Mutating a minibinder against an outer membrane beta-barrel protein

The starting design is a 71-residue, three-helix minibinder that sits against an outer membrane protein beta-barrel domain-containing protein from Gemmatimonadota. Nothing here has been made or tested, so all structures and binding effects are predictions.

Target sequence: MIQSISRGAVAAALVASAASMQANAQAVTLAGGARMYGGDDGESALMVAVRTEFPVGTSALVEFASSVSDVPEPTRSAVRSVFEAQVQLPIPLGEVLTPYFGAGAGIGNVNRVSTSDDGGWKGVLSASAGVRVAVAEQLGVVVDARVRGIGTEFRGSHTDLTVGLRYQLNRPDRPRFRGAPR

Starting design: QSEREIAREIIESLIDVAEEMLETLKEAKNEFNGPEFDFLIEVLEDMLEELREPKENGDFPYLLRFFDYLQ

The binder's second helix supplies much of the interface, running from the target's helix around Leu14 to a largely hydrophobic strand surface that includes Leu30, Leu139 and Tyr167. Its third helix covers target residues 95 to 97 and 133 to 137, while its first adds scattered contacts. This design serves as the current lead until a variant scores above it.

The first step changes binder Leu51 to Tyr, where the second helix rests on target Leu139. The variant scores far below the current lead and cannot be placed reliably on the target. A bulky ring with a hydroxyl probably fits poorly where leucine meets leucine.

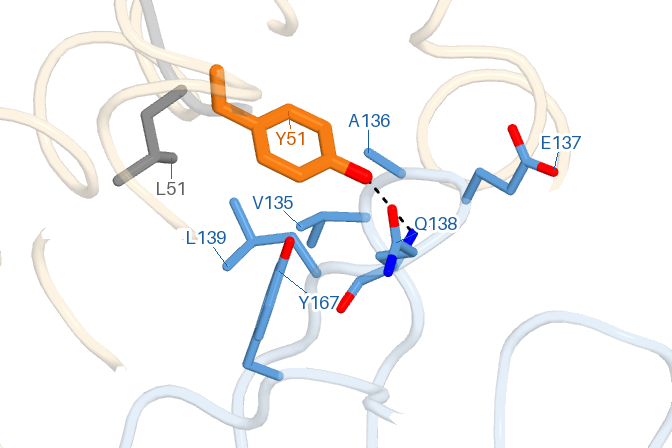
Binder Leu51 to Tyr near target Leu139 and Tyr167, with the old side chain gray, the new one orange and target residues blue. Dashes in these pictures mark polar contacts in a single prediction; a bond that most other predictions lack is treated as absent in the text.

Step two combines Ala28 to Tyr, Glu36 to Leu and Tyr62 to Phe, one in each binder helix. Ala28 has no steady contact, Glu36 lies against target Leu14, Ser17 and Ala18, and Tyr62 covers target Ala134 through Glu137. Predicted binding is much weaker. No dependable pose emerges, and the loss cannot be assigned to any one mutation.

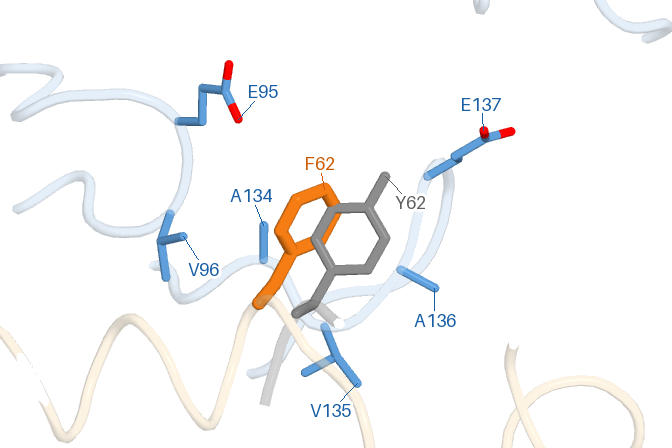
Binder Tyr62 to Phe beside target Ala134 through Glu137.

Next comes Tyr69 to Lys, where the binder's third helix touches target Leu97. This design scores far below the current lead. Its placement is uncertain, but a charged side chain is plausibly a poor partner for leucine.

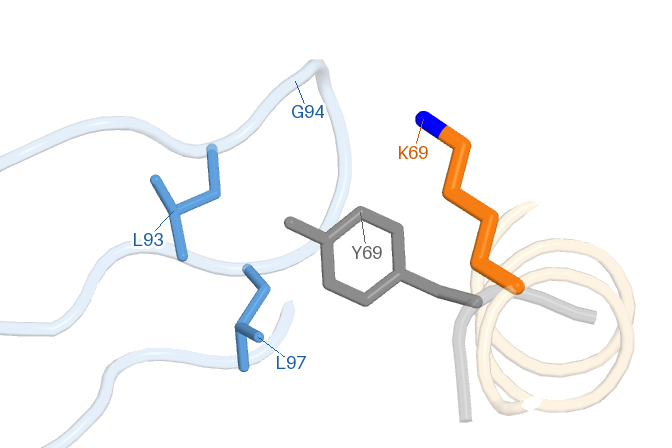
Binder Tyr69 to Lys near target Leu93 and Leu97.

Step four pairs binder Phe39 to Val with Arg65 to Ser. Phe39, in the second helix, contacts target Met21, Val28 and Leu169, while Arg65, in the third, forms a salt bridge with target Glu95 and leans on Val96. The pair is predicted to bind much more weakly, with no clear binding mode. Both side chains shrink, so lost packing at either could be responsible.

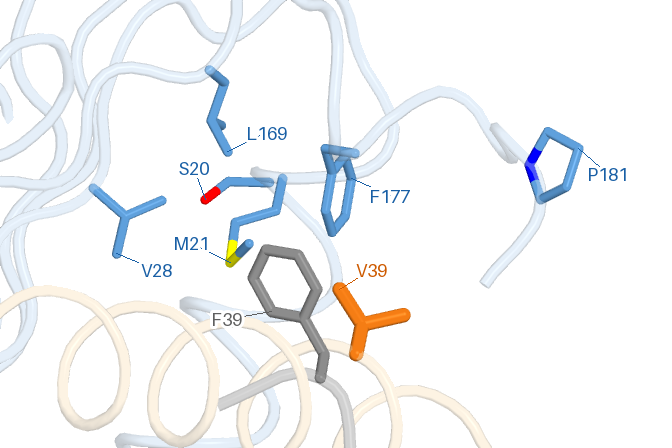
Binder Phe39 to Val near target Met21, Val28 and Leu169.

Binder Val43 to Gly alters a second-helix contact with target Tyr167. The result scores far below the current lead and has no settled pose. Glycine offers no side chain for packing and tends to loosen helices, and either effect could explain this.

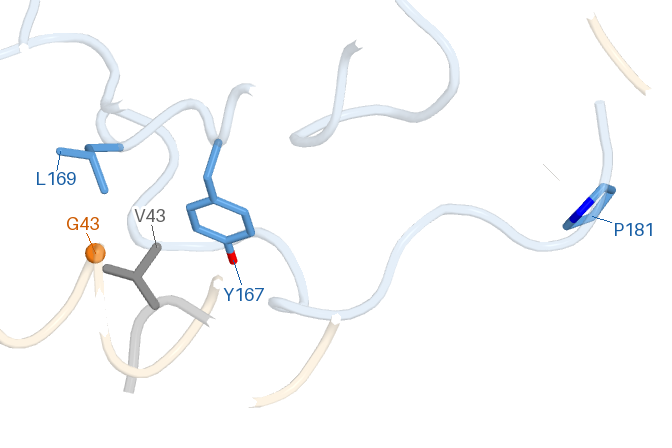
Binder Val43 to Gly near target Tyr167 and Leu169.

One turn along, step six changes binder Asp46 to Asn, another contact with target Tyr167. The variant is predicted to bind much more tightly and becomes the current lead. Asn46 stays against Tyr167, binder Met47 gains target Leu30, and binder Glu50 now touches target Gln138 and hydrogen bonds to its backbone. A neutral amide of similar size may be easier to bury beside the ring than a carboxylate, letting the helix settle.

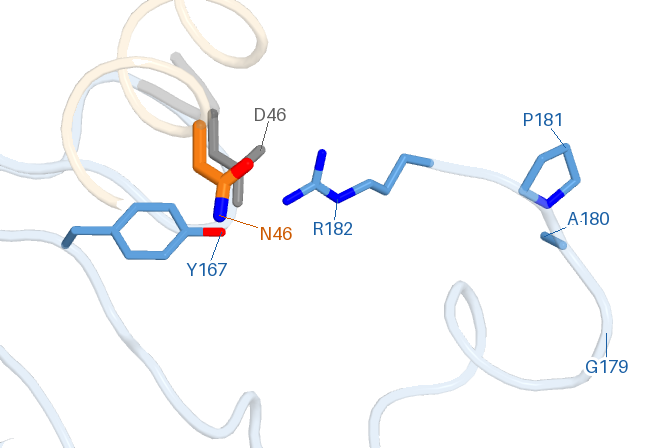
Binder Asp46 to Asn beside target Tyr167 and Gly179 through Arg182.

With Asn46 in place, step seven changes binder Phe39 to Gln, where the ring now meets target Ser20, Met21 and Leu169. It scores far below the current lead. The complex is poorly defined, suggesting that this version of the interface depends on the ring's hydrophobic packing.

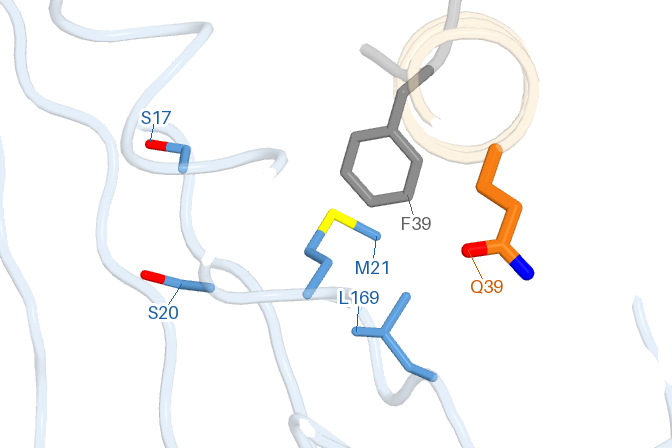
Binder Phe39 to Gln near target Ser20, Met21 and Leu169.

Step eight joins binder Val43 to Ala with Leu63 to Ile. Val43 touches target Val28 and Tyr167, and Leu63, in the third helix, touches target Val135. Much weaker binding is predicted, again without a trustworthy pose. Trimming position 43 echoes the glycine result, though isoleucine's different branching at 63 may also matter.

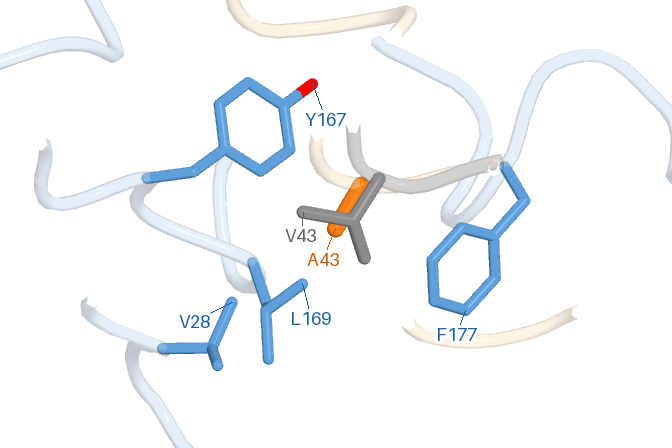
Binder Val43 to Ala near target Val28 and Tyr167.

The following step makes binder Leu40 to Tyr and Tyr69 to Met. Leu40, in the second helix, now rests on target Ala13, and Tyr69 on target Leu97. Together they score above the current lead, and both are carried forward. Tyr40 reaches target Leu14, Ser20, Leu30 and Val50 and hydrogen bonds to Ser17 and Ser20, while Met69 keeps a nonpolar contact with Leu97. Nearby, binder Leu25 gains target Leu14, and binder Phe32 and Glu36 shift along the target helix. Tyrosine bridging that helix and the strands is the likelier source of the gain, although neither mutation is tested alone.

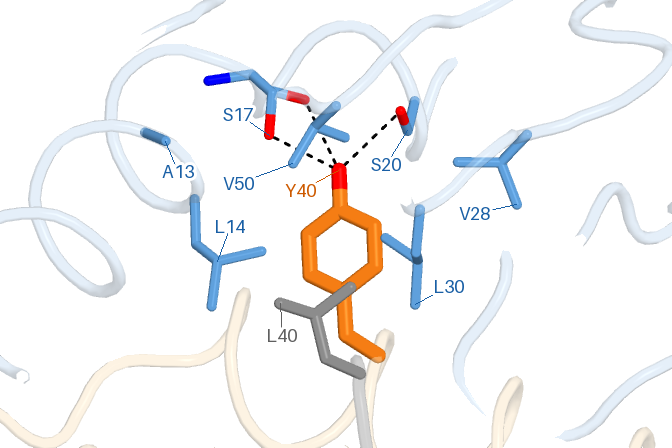
Binder Leu40 to Tyr among target Leu14, Ser17, Ser20, Leu30 and Val50.

Step ten introduces binder Phe32 to Tyr, Phe39 to Leu and Leu51 to Phe. Phe32, in the first helix, contacts target Gly8 and Ala11; Phe39 contacts target Ser20, Met21, Leu169 and Phe177; and Leu51 contacts target Leu139. The trio scores far below the current lead and lacks a reliable placement. A ring at 51 is again suspect, but the other mutations could contribute.

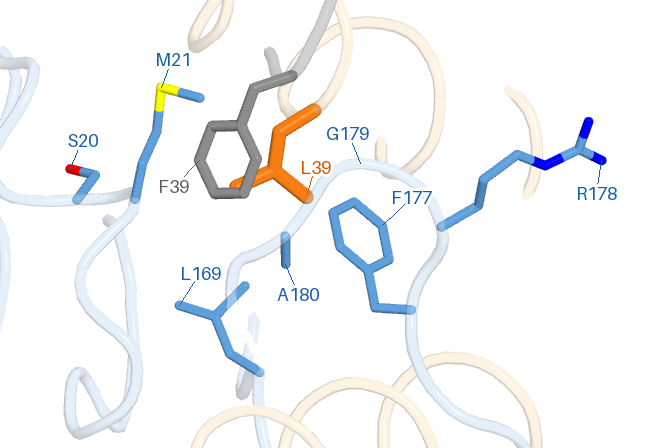
Binder Phe39 to Leu, laid onto the earlier design's pose, near target Met21, Leu169 and Phe177.

Binder Asn46 to Ile revisits the contact with target Tyr167. This variant is predicted to bind much more weakly. Ile46 keeps Tyr167 and adds target Phe177, but binder Leu25, Glu36 and Phe39 lose target Leu14, Val15 and Ser20, respectively. The branched hydrophobic side chain may shift the binder away from the target helix, so a local gain can carry a distant cost.

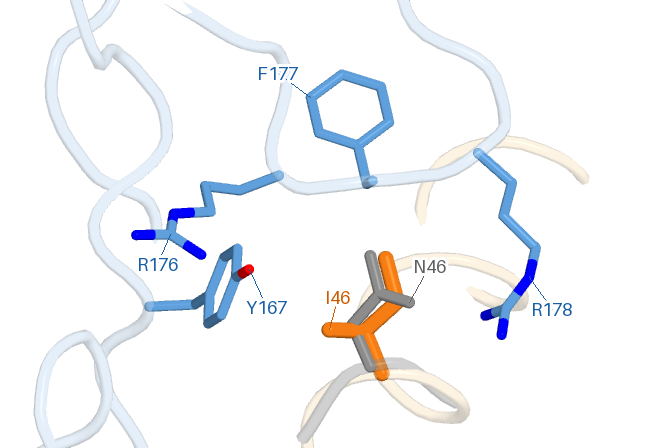
Binder Asn46 to Ile near target Tyr167 and Phe177.

Step twelve combines binder Thr24 to Tyr, Ala28 to Leu and Met47 to Ile. In the first helix, Thr24 only grazes target Val10, as Ala28 does target Arg7. In the second, Met47 sits on target Leu139, Leu165 and Tyr167. Predicted binding is tighter, and all three enter the current lead. Tyr24 lies against target Ile2 and Val10, Leu28 against Arg7, and Ile47 keeps methionine's partners. Binder Phe32 also reaches target Arg7 and Tyr40 rearranges its hydrogen bonds, while binder Leu25 and Phe39 lose target Leu14 and Ser20. Larger side chains plausibly fill space along the first helix, though the credit cannot be divided.

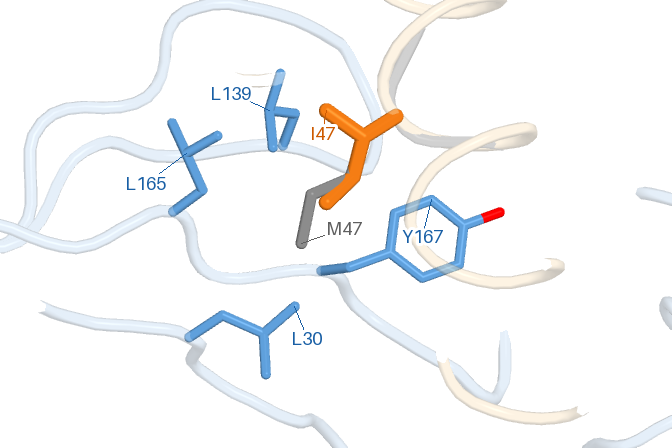
Binder Met47 to Ile among target Leu30, Leu139, Leu165 and Tyr167.

Binder Glu23 to Lys and Lys29 to Tyr change first-helix residues with no steady target contact. The variant scores about level with the current lead and is not kept. Neither new side chain engages the target, which probably explains the indifference.

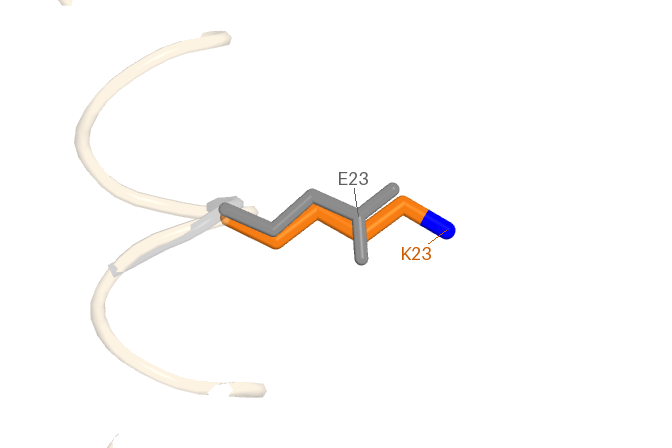
Binder Glu23 to Lys, with no target residue close enough to draw.

Step fourteen makes binder Ser13 to Val, Glu36 to Gln and Phe39 to Gln. Ser13, in the first helix, has no steady partner, Glu36 touches target Val15 and Ala18, and Phe39 touches target Met21 and Leu169. Predicted binding is about unchanged, so the current lead stays. Val13 remains unengaged, Gln36 keeps the same partners, Gln39 retains only Met21, and binder Tyr40 loses its hydrogen bond to target Ser17. Glutamine at 39 is very costly in step seven, so contacts acquired since then may cushion it, or the accompanying mutations may compensate.

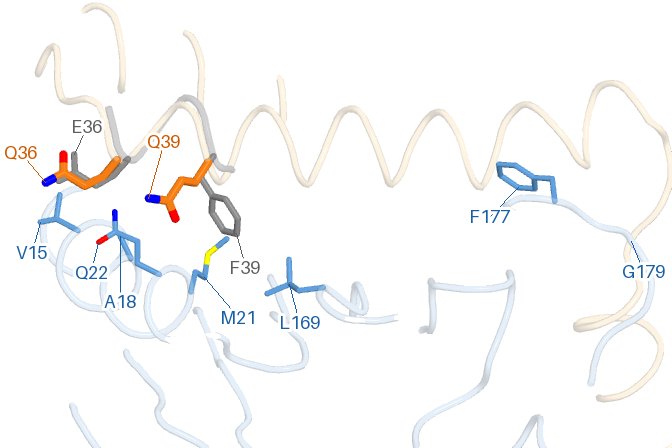
Binder Phe39 to Gln and Glu36 to Gln near target Val15, Ala18, Met21 and Leu169.

Binder Arg65 to Glu reverses the charge of the residue that pairs with target Glu95 and touches Val96. It scores about the same as the current lead and is not adopted. Glu65 loses the salt bridge but still meets Val96, suggesting that the charge pair contributes little here.

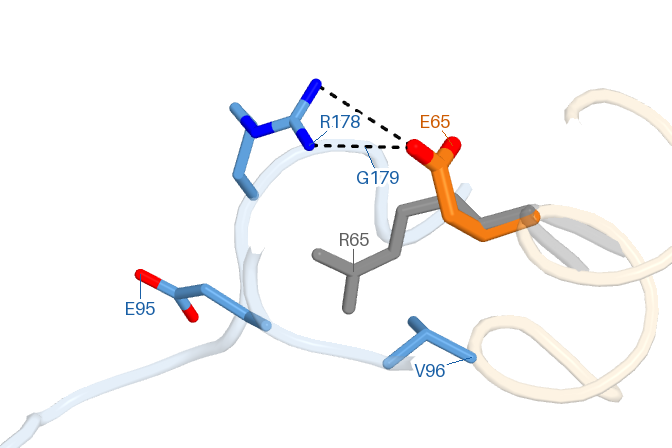
Binder Arg65 to Glu near target Glu95 and Val96.

The best design is the one from step twelve, predicted to bind much more tightly than the start. It carries Thr24 to Tyr, Ala28 to Leu, Leu40 to Tyr, Asp46 to Asn, Met47 to Ile and Tyr69 to Met.

Final design: QSEREIAREIIESLIDVAEEMLEYLKELKNEFNGPEFDFYIEVLENILEELREPKENGDFPYLLRFFDMLQ

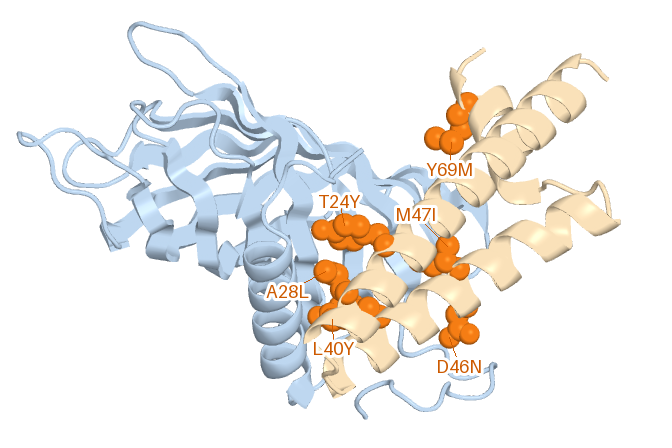
The final complex, with the target pale blue, the binder pale orange and side chains that differ from the start as orange spheres.

Against this target, the predictions favor a mostly hydrophobic interface centered on the binder's second helix. Single mutations give the clearest evidence: valine at 43 and a small neutral amide at 46 beside target Tyr167, and leucine at 51 on target Leu139. Combined mutations support tyrosine at 40 for packing and hydrogen bonding, isoleucine at 47 on the strands, larger side chains at 24 and 28 near target Val10 and Arg7, and methionine at 69 on target Leu97. In the final model, binder Tyr62, Leu63 and Phe66 cover the patch around target Val133 and Val135, while binder Glu27 and Glu31 pair with target Arg7, and binder Glu50 with target Arg174.

The predictions disfavor glycine at binder position 43, aspartate or isoleucine at 46, tyrosine and perhaps any ring at 51, and lysine at 69. Phenylalanine is the safest choice at 39, although its importance depends on context, and charge at 23, 29 and 65 appears to matter little.